Designing an antibody Fv against a nucleotide excision repair endonuclease

This site on a nucleotide excision repair endonuclease from Oceanospirillales poses a problem of mixed chemistry. An acidic loop lies beside hydrophobic side chains, with basic residues nearby. A binder must cover the nonpolar surface while supplying partners for any charges it removes from water.

Target sequence: MESLEAIKREIESYHQNYRHSDLNPPNVSDIYNLFPKGELGGGENSWPSTWPNNGLPGVYFIFDEDLVLLYVGKAKNLGSRLSSYFKYASDRTCRVKDTSWRVKPHFLLTASVDRFFEAPSLEEYLIEKLQPSHNSIGVRG

Starting antibody: VH: EVQLVESGGGLVQPGKSLKLSCEASGFTFKESFMHWVRQAPGRGLESVAYIMFDGSEKKYADAVKGRFTVSRDNAKNLLFLQMNILKSEDTAMYYCARYNALNNYWGQGTMVTVSS VL: DIQMTQSPSSLPASLGDRVTINCQASQDIGYELNWYQQKPGKAPKLLIYYADNLADGVPSRFSGSGSGRDSSFTISSLESEDIGSYYCQQKEERIRTFGPGTKLEIK

Backbone model:
Amino acid sequence: MESLEAIKREIESYHQNYRHSDLNPPNVSDIYNLFPKGELGGGENSWPSTWPNNGLPGVYFIFDEDLVLLYVGKAKNLGSRLSSYFKYASDRTCRVKDTSWRVKPHFLLTASVDRFFEAPSLEEYLIEKLQPSHNSIGVRG
Amino acid sequence: EVQLVESGGGLVQPGKSLKLSCEASGFTFKESFMHWVRQAPGRGLESVAYIMFDGSEKKYADAVKGRFTVSRDNAKNLLFLQMNILKSEDTAMYYCARYNALNNYWGQGTMVTVSS
Amino acid sequence: DIQMTQSPSSLPASLGDRVTINCQASQDIGYELNWYQQKPGKAPKLLIYYADNLADGVPSRFSGSGSGRDSSFTISSLESEDIGSYYCQQKEERIRTFGPGTKLEIK
């Protein structure tokens, strides 16, 4: 099963089984491309455009070049957290700040929640269900 | 059940064109990066082309740049390879593929023979 | 394109042997390297991903190691079903370059 399909399914399952039926589902963003073509062919959902769910609490998902899930994390402010990982290089392309990535990040998406206190529970649920390779090394990422 | 079915191969003369097709089923094609990979008889595997899930990015091996064009129709679950100015060194079995750490989907291949 | 090399190109071996295949990239690819097995007339089969992770359903006698420019693939004890061709592949770039292959043969 593709990682993106599994993520969407598990978020829906989490919502159906563990959240009040009157709540809206977590808002899952479109895929964001960190390394669009070297020309200015990047669109709305690509570097250096605004982060998906910028300013909102929730969870984020980091993928390799092939949309295989590497990492799930949580944040009070998704935009601030993503900006801590991904910086401008001198040529204005994306630079990955943390060198501990064994596999280079290429794509991401976010899912916002209404309140930050939901994010730790959703994060732990998704890590358990999806078993991302970079979370299994450092559960307290 | 996942299936990838290539078609459109055949015998062609150098300088001519062919269009290969690949019909996909059993997975979410419109969210999948797709590849064309070829293998000449008795030779190793060689990547030919890559296309992003929405068609917005395409990449080609140096050997085929400027001659081959990859495209996709997500509404019909189809992947295409337009091959122009064919050369004898393009003779190979051509596979469409979706493969990563989680998935290893390959078609049976379609043979392209470029010979005068 | 990132160039990939493999050694040896042909590897005669006996059942039960420890077999090692080496792969080198023309630039640093980190852990962005897979190993594939191909039997005659069949599609390639993924054995190892991210340099050292065993793919689902692959026997534990297969392993991979290395990073950067140099990687290796090992079969700890060769079985008759392991005969075929083996390819390393970089996935650092969107065009994934295969190594030239290693043909594993019965001696």
């Amino acid at each position: 099963m593709e990682s993106l399909e599994a993520i969407k399914r598990e978020i829906e399952s989490y919502h159906q089984n563990y959240r009040h039926s009157d709540l809206n589902p977590p808002n899952v963003s479109d895929i964001y491309n960190l390394f669009p073509k070297g020309e200015l062919g990047g669109g709305e959902n690509s570097w250096p455009s605004t982060w998906p769910n910028n300013g909102l609490p929730g969870v984020y998902f980091i993928f390799d070049e092939d949309l295989v899930l590497l990492y799930v994390g949580k944040a009070k402010n998704l935009g601030s957290r993503l900006s801590s990982y991904f910086k401008y290089a001198s040529d204005r392309t994306c630079r990955v700040k943390d060198t501990s990535w064994r596999v280079k990040p290429h794509f991401l998406l976010t899912a916002s929640v209404d309140r930050f206190f939901e994010a730790p529970s959703l994060e732990e649920y998704l890590i358990e269900k999806l078993q991302p390779s970079h979370n299994s090394i450092g559960v307290r990422g | 059940e996942v299936q990838l079915v290539e078609s459109g191969g055949g015998l062609v003369q150098p300088g001519k064109s062919l269009k290969l097709s690949c019909e996909a089923s059993g997975f979410t094609f419109k969210e999948s990066f797709m590849h064309w990979v070829r293998q000449a008889p008795g030779r190793g595997l060689e990547s030919v082309a890559y296309i992003m899930f929405d068609g917005s990015e395409k990449k080609y091996a140096d050997a085929v740049k400027g001659r081959f064009t990859v495209s996709r129709d997500n509404a019909k679950n189809l992947l295409f390879l337009q091959m122009n100015i064919l050369k004898s060194e393009d003779t190979a079995m051509y596979y469409c593929a979706r493969y990563n750490a989680l998935n290893n989907y390959w078609g049976q291949g379609t043979m392209v023979t470029v010979s005068s | 394109d990132i160039q990939m090399t493999q050694s040896p190109s042909s590897l005669p071996a006996s059942l039960g042997d420890r077999v090692t295949i080496n792969c080198q990239a023309s630039q640093d690819i980190g852990y962005e390297l897979n190993w594939y097995q191909q039997k005659p007339g069949k599609a390639p089969k993924l054995l190892i991903y991210y340099a050292d992770n065993l793919a689902d359903g692959v026997p534990s006698r297969f392993s991979g190691s290395g990073s950067g420019r140099d990687s290796s693939f090992t079969i700890s004890s060769l079985e008759s079903e392991d005969i075929g061709s083996y390819y390393c592949q970089q996935k650092e770039e969107r065009i994934r370059t295969f190594g030239p292959g290693t043909k594993l043969e019965i001696k």

Residues are numbered sequentially along each chain, not by an antibody convention. All structures and effects on binding here are a prediction model's presumably reasonable estimates, and none has been measured. Each variant is made from the running best, initially the starting antibody, and compared with it.

1. Q: Heavy-chain Phe33, in CDR-H1, rests against target Leu67 and Phe107. What follows from mutating phenylalanine 33 to tryptophan? A: Predicted binding is much weaker, and the mutation is dropped. The model finds no dependable bound arrangement. Tryptophan preserves aromatic character, so its larger ring system is the likely difficulty.

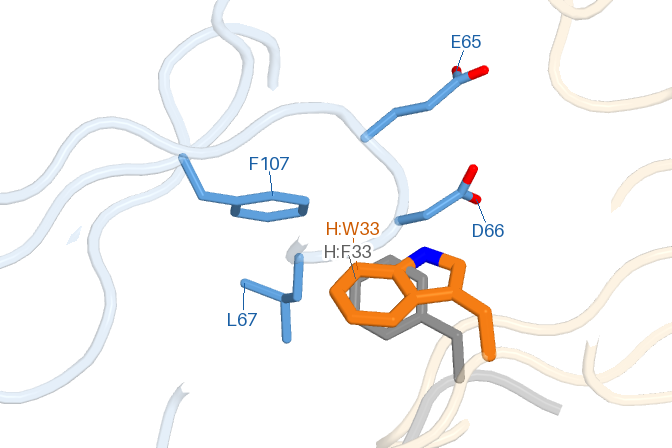
Heavy-chain phenylalanine 33 (gray) to tryptophan (orange), with target Glu65, Asp66, Leu67 and Phe107 in blue. Here and below, any dashes link polar atoms that lie close in one sampled model; only those that persist from model to model count as bonds in the text.

2. Q: Light-chain Tyr50, in CDR-L2, hydrogen-bonds to target Asp64 and lies against Val103. How does tyrosine 50 to methionine fare? A: It scores far below the running best and is discarded. Its placement on the target is uncertain. Methionine offers nonpolar surface but probably cannot replace a flat ring bearing a hydroxyl.

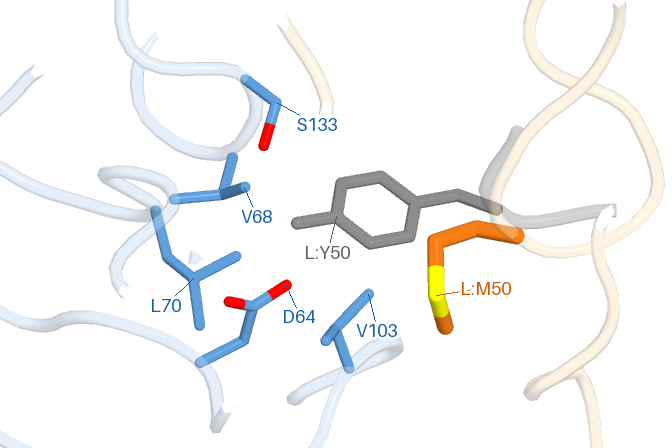
Light-chain tyrosine 50 to methionine, with target Asp64, Leu70 and Val103.

3. Q: Heavy-chain Glu31, in CDR-H1, touches target Leu4 and forms a salt bridge with Lys8. What does glutamate 31 to aspartate do? A: The variant is less likely to bind, by the model, and is not kept. No clear binding geometry emerges. Aspartate has the same charge but is one carbon shorter, so it may reach the lysine less easily.

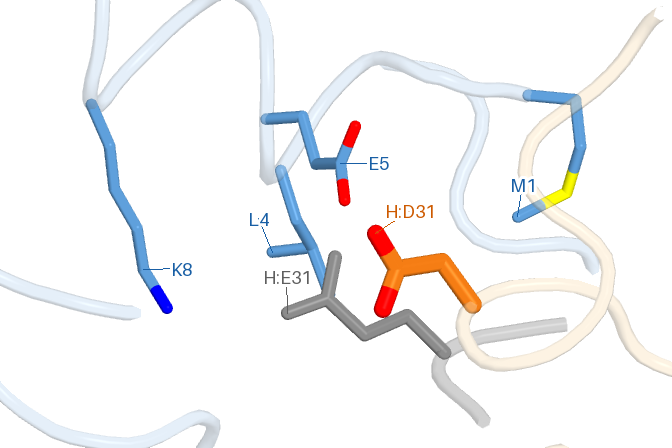
Heavy-chain glutamate 31 to aspartate, with target Leu4, Glu5 and Lys8.

4. Q: Light-chain Tyr50 contacts both acidic Asp64 and nonpolar Val103 on the target. What is the effect of tyrosine 50 to arginine? A: It is computed to be strongly unfavorable, so tyrosine stays. The complex is poorly defined. Arginine could in principle pair with aspartate, but a flexible cation is apparently a poor substitute for the ring.

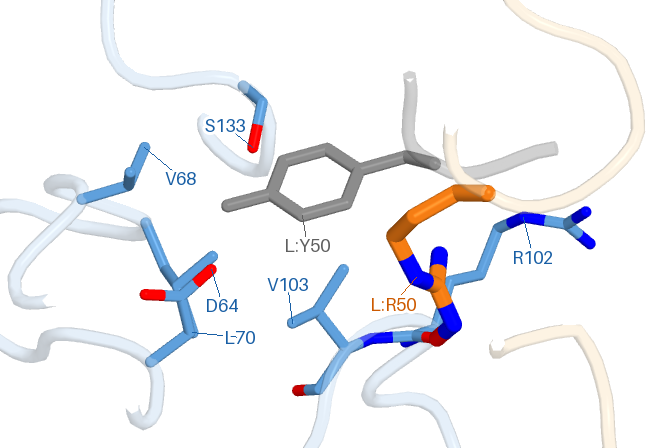
Light-chain tyrosine 50 to arginine, with target Asp64, Arg102 and Val103.

5. Q: Light-chain Asp52, in CDR-L2, forms a salt bridge with target Arg102, while light-chain Glu92, in CDR-L3, grazes target Glu65. How do aspartate 52 to glutamine and glutamate 92 to serine fare together? A: Predicted binding is stronger, and this variant becomes the running best. Gln52 has no persistent target contact, and Ser92 still only grazes Glu65. Less negative charge facing the acidic loop may outweigh the lost salt bridge, though neither mutation can be credited alone.

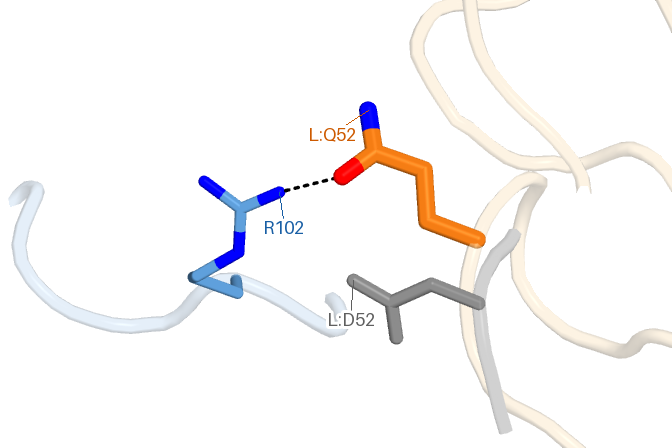
Light-chain aspartate 52 to glutamine, with target Arg102.

6. Q: Heavy-chain Glu31 still meets target Leu4 and Lys8. Heavy-chain Glu57, in CDR-H2, lies against target Lys37 and hydrogen-bonds to its backbone. What comes of glutamate 31 to aspartate with glutamate 57 to isoleucine? A: The variant scores about level with the running best and is not adopted. Asp31 keeps the Leu4 contact but loses the salt bridge, and Ile57 just brushes target Asn33 and Glu39. Elsewhere, light-chain Tyr50 and Lys91 gain bonds to target Asp64, Tyr50 trades target Arg102 for Leu70, and light-chain Arg94 loses its salt bridge to target Glu65. These gains and losses may cancel.

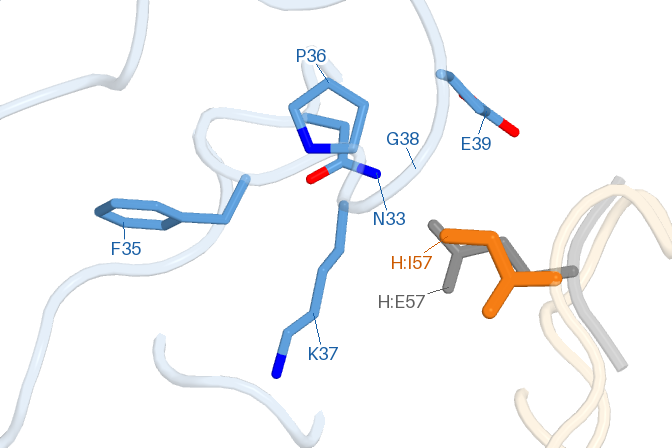
Heavy-chain glutamate 57 to isoleucine, with target Asn33, Lys37 and Glu39.

7. Q: Heavy-chain Ser32, in CDR-H1, lightly touches target Glu2, and light-chain Lys91, in CDR-L3, forms salt bridges with target Glu65 and Asp66. What about serine 32 to leucine plus lysine 91 to glutamine? A: The pair is far inferior by the score and is set aside. The model cannot settle on a complex. Removing a positive charge from beside the acidic loop is a plausible cause, but the bulk of leucine could also matter.

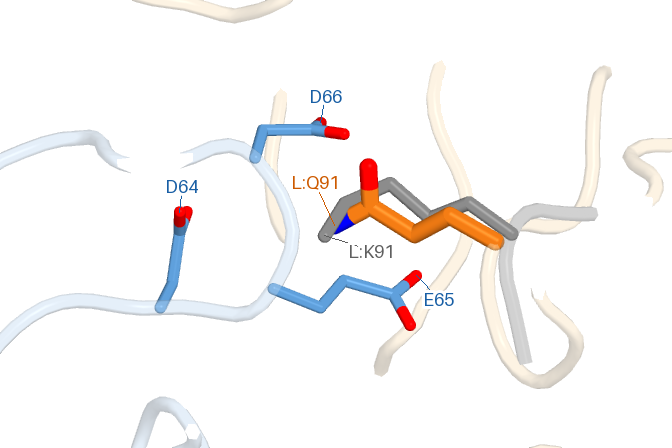
Light-chain lysine 91 to glutamine, laid onto the earlier design's pose, with target Asp64, Glu65 and Asp66.

8. Q: Heavy-chain Glu57 retains its contact with target Lys37, including the backbone hydrogen bond. How does glutamate 57 to serine compare? A: Predicted binding is far weaker, and glutamate remains. The variant has no reliable placement. Since isoleucine was tolerated in variant 6, albeit with a second mutation, serine's small size may matter more than the lost charge.

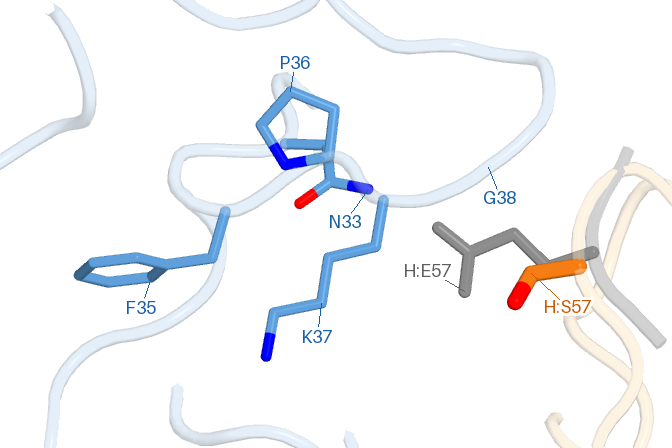
Heavy-chain glutamate 57 to serine, with target Asn33, Pro36 and Lys37.

9. Q: Heavy-chain Thr28, in CDR-H1, scarcely reaches target Glu5, while light-chain Lys91 pairs with target Glu65 and Asp66. What results from threonine 28 to leucine and lysine 91 to leucine? A: By the model, the variant is much less likely to bind, and neither mutation is kept. Its docking is unresolved. Together with variant 7, this suggests that the lysine's charge matters, although neither variant isolates it.

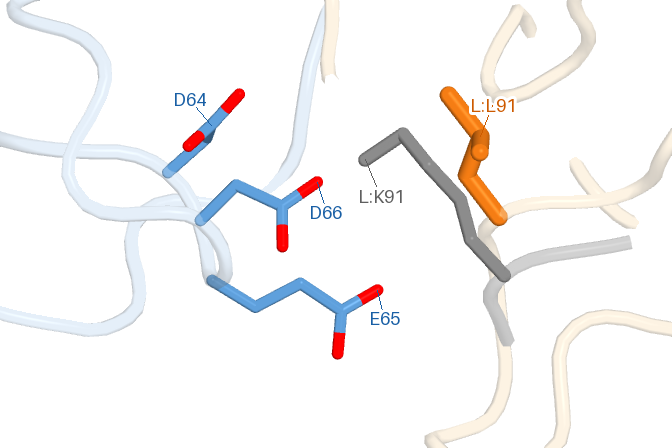
Light-chain lysine 91 to leucine, with target Asp64, Glu65 and Asp66.

10. Q: Heavy-chain Glu31 contacts target Leu4 and Lys8, and heavy-chain Leu102, in CDR-H3, sits against target Val68. What happens with glutamate 31 to serine and leucine 102 to serine? A: The combination is computed to be highly unfavorable and is rejected. No trustworthy interface appears. Serine can supply neither a salt bridge nor much hydrophobic surface, and either loss could be responsible.

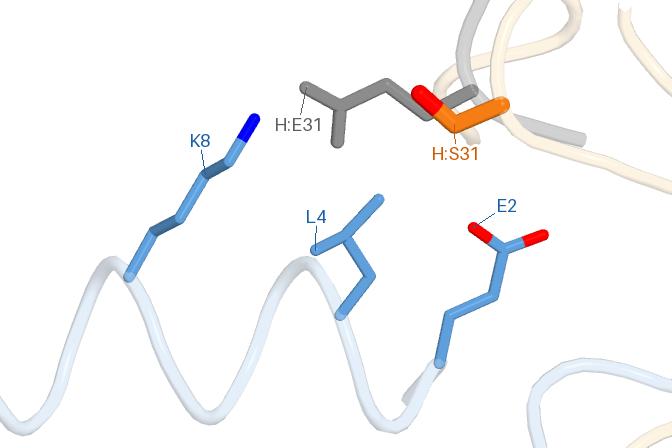
Heavy-chain glutamate 31 to serine, with target Glu2, Leu4 and Lys8.

11. Q: In the running best, light-chain Tyr50 lies against target Arg102 and Val103 and hydrogen-bonds to the backbone of Lys104. How does tyrosine 50 to lysine perform? A: It scores far below the running best, which stands. The binding geometry is uncertain. Repulsion from the basic neighbors is possible, but neutral methionine also fared badly, making loss of the phenolic ring the simpler inference.

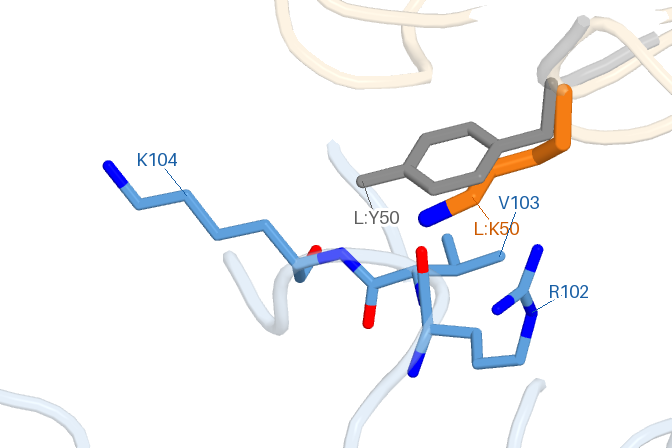
Light-chain tyrosine 50 to lysine, overlaid on the earlier design's pose, with target Arg102, Val103 and Lys104.

12. Q: In CDR-L3, light-chain Arg94 forms a salt bridge with target Glu65 but sits near the like charge of Lys37. Light-chain Arg96 pairs with target Asp66. What do arginine 94 to asparagine and arginine 96 to serine do? A: They make predicted binding much weaker, so both arginines stay. The model gives no firm placement. Any relief of repulsion is probably outweighed by lost attraction to the acidic loop, though each mutation's share is unknown.

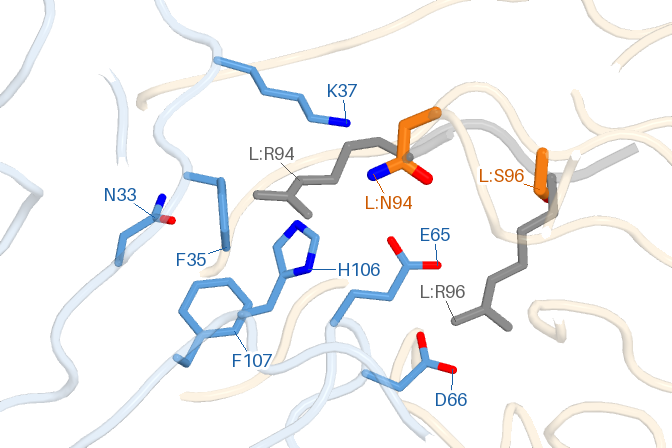
Light-chain arginine 94 to asparagine and arginine 96 to serine, laid onto the earlier design's pose, with target Lys37, Glu65 and Asp66.

13. Q: Heavy-chain Asn103, in CDR-H3, hydrogen-bonds to target Glu2 and the backbone of Met1. What is the effect of asparagine 103 to histidine? A: The variant is markedly inferior by the score and is dropped. Its contacts cannot be assigned reliably. Histidine also makes hydrogen bonds, but its larger ring may not match the amide's geometry beside the target's N-terminus.

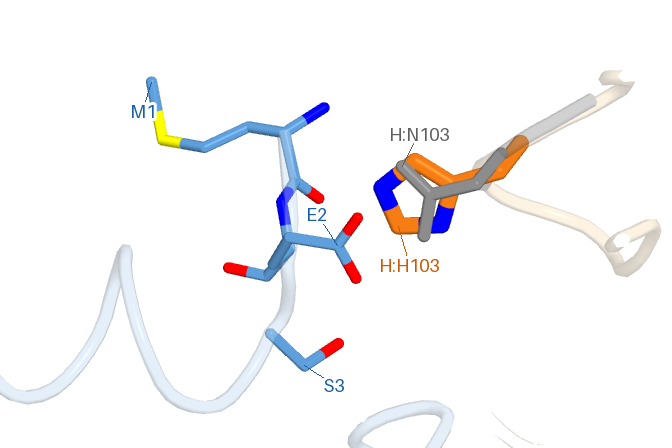
Heavy-chain asparagine 103 to histidine, with target Met1, Glu2 and Ser3.

14. Q: Heavy-chain Phe33 still rests against target Leu67 and Phe107. What follows from phenylalanine 33 to valine? A: Predicted binding is much stronger, and the variant becomes the running best. Val33 fits against target Asp66 and Leu67. Heavy-chain His35 gains a hydrogen bond to Asp66, heavy-chain Arg98 gains a salt bridge to it, and heavy-chain Tyr50 now bonds to the backbone of target Glu65. In exchange, heavy-chain Asn100 loses its bond to the Asp66 backbone, light-chain Lys91 its salt bridge to Asp66, and light-chain Tyr50 its contact with target Arg102. A smaller side chain probably lets the acidic loop settle closer to the heavy chain, which would also explain the result with tryptophan.

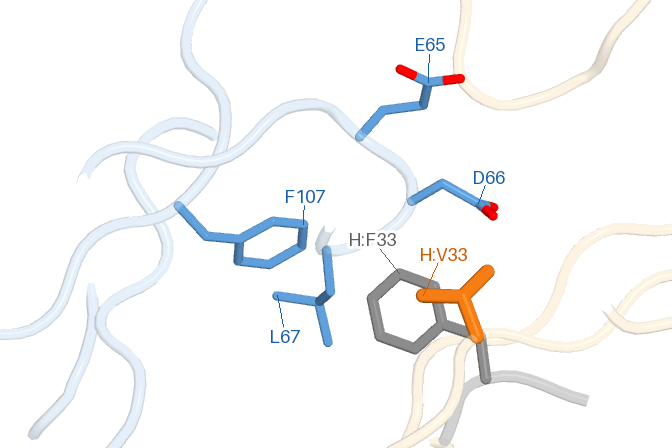
Heavy-chain phenylalanine 33 to valine, with target Glu65, Asp66, Leu67 and Phe107.

15. Q: Heavy-chain Lys58, in CDR-H2, makes only glancing contact with target Lys37. How does lysine 58 to serine fare? A: It is far less likely to bind, by the model, and is not retained. No well-defined complex results, and so slight a contact does not explain the loss.

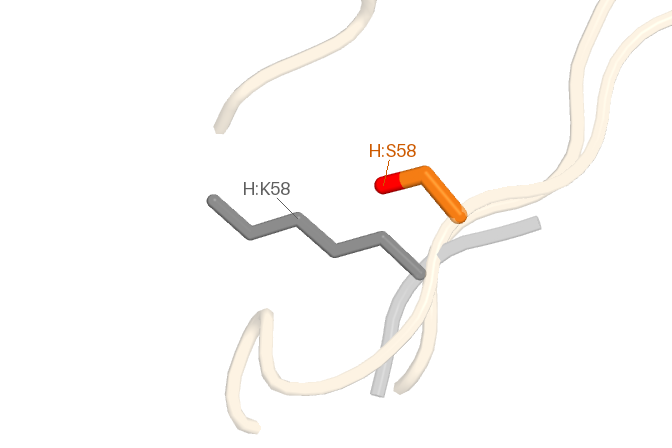
Heavy-chain lysine 58 to serine, with no target residue near enough to be drawn.

16. Q: Heavy-chain Arg98, in CDR-H3, forms salt bridges with target Glu2 and Asp66 and bonds to the Asp66 backbone. Light-chain Tyr50 now touches target Leu70, Val103 and Ser133. What comes of arginine 98 to threonine with tyrosine 50 to lysine? A: The variant scores far below the running best and is discarded. Its bound arrangement is unclear. Losing the salt bridges is plausibly costly, but the lysine mutation was damaging alone in variant 11, so the arginine's role cannot be separated.

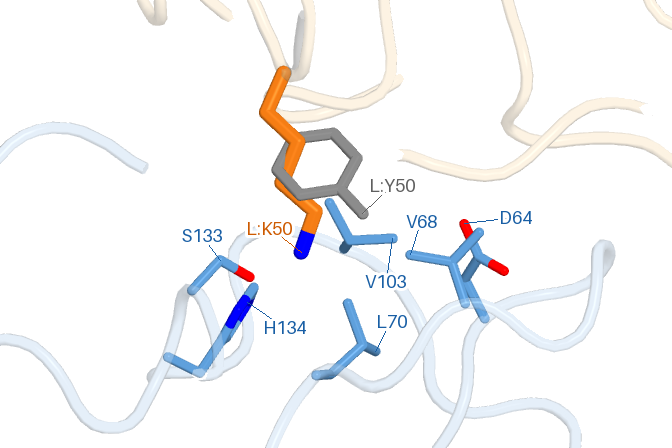
Light-chain tyrosine 50 to lysine, overlaid on the earlier design's pose, with target Asp64, Leu70, Val103 and Ser133.

The best design overall is variant 14, which combines light-chain aspartate 52 to glutamine and glutamate 92 to serine with heavy-chain phenylalanine 33 to valine. It scores far above the starting antibody, and its interface is predicted with confidence.

Final sequence: VH: EVQLVESGGGLVQPGKSLKLSCEASGFTFKESVMHWVRQAPGRGLESVAYIMFDGSEKKYADAVKGRFTVSRDNAKNLLFLQMNILKSEDTAMYYCARYNALNNYWGQGTMVTVSS VL: DIQMTQSPSSLPASLGDRVTINCQASQDIGYELNWYQQKPGKAPKLLIYYAQNLADGVPSRFSGSGSGRDSSFTISSLESEDIGSYYCQQKSERIRTFGPGTKLEIK

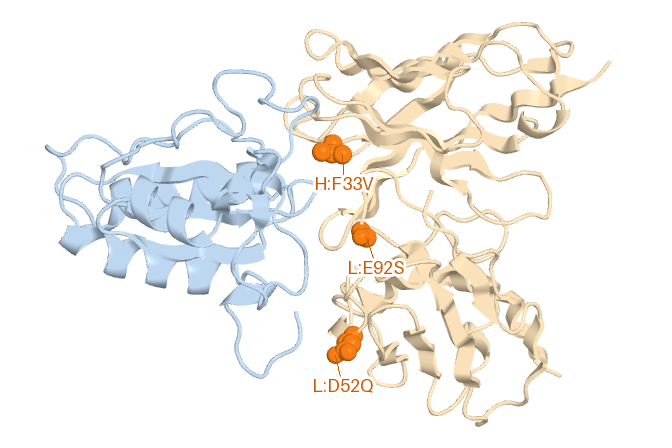
The final complex, with the target pale blue, the antibody pale orange and side chains that differ from the start as orange spheres.

The predictions favor a binder that surrounds target Asp64, Glu65 and Asp66 with positive charges and hydrogen-bond donors. Light-chain Lys91 and Arg96 and heavy-chain Arg98 provide the salt bridges, supported by heavy-chain His35, Tyr50 and Asn100. Light-chain Arg94 lies against target Glu65 and bonds to Asn33 and His106. Neutral polar residues at light-chain positions 52 and 92 are favored over acids, at least as a pair.

For the nonpolar surface, the predictions favor compact valine at heavy-chain position 33 and tyrosine at light-chain position 50, with heavy-chain Met52, Phe53 and Leu102 covering target Phe107, Ile31, Leu67 and Val68. At the edges, they favor a glutamate at heavy-chain position 31 to reach target Lys8, and a side chain larger than serine at heavy-chain position 57.

The same predictions argue against enlarging heavy-chain position 33, swapping light-chain Tyr50 for a flexible side chain, or stripping positive charge from around the acidic loop. They also favor keeping heavy-chain Asn103 and Lys58, a reminder that a residue with little target contact is not necessarily free to change.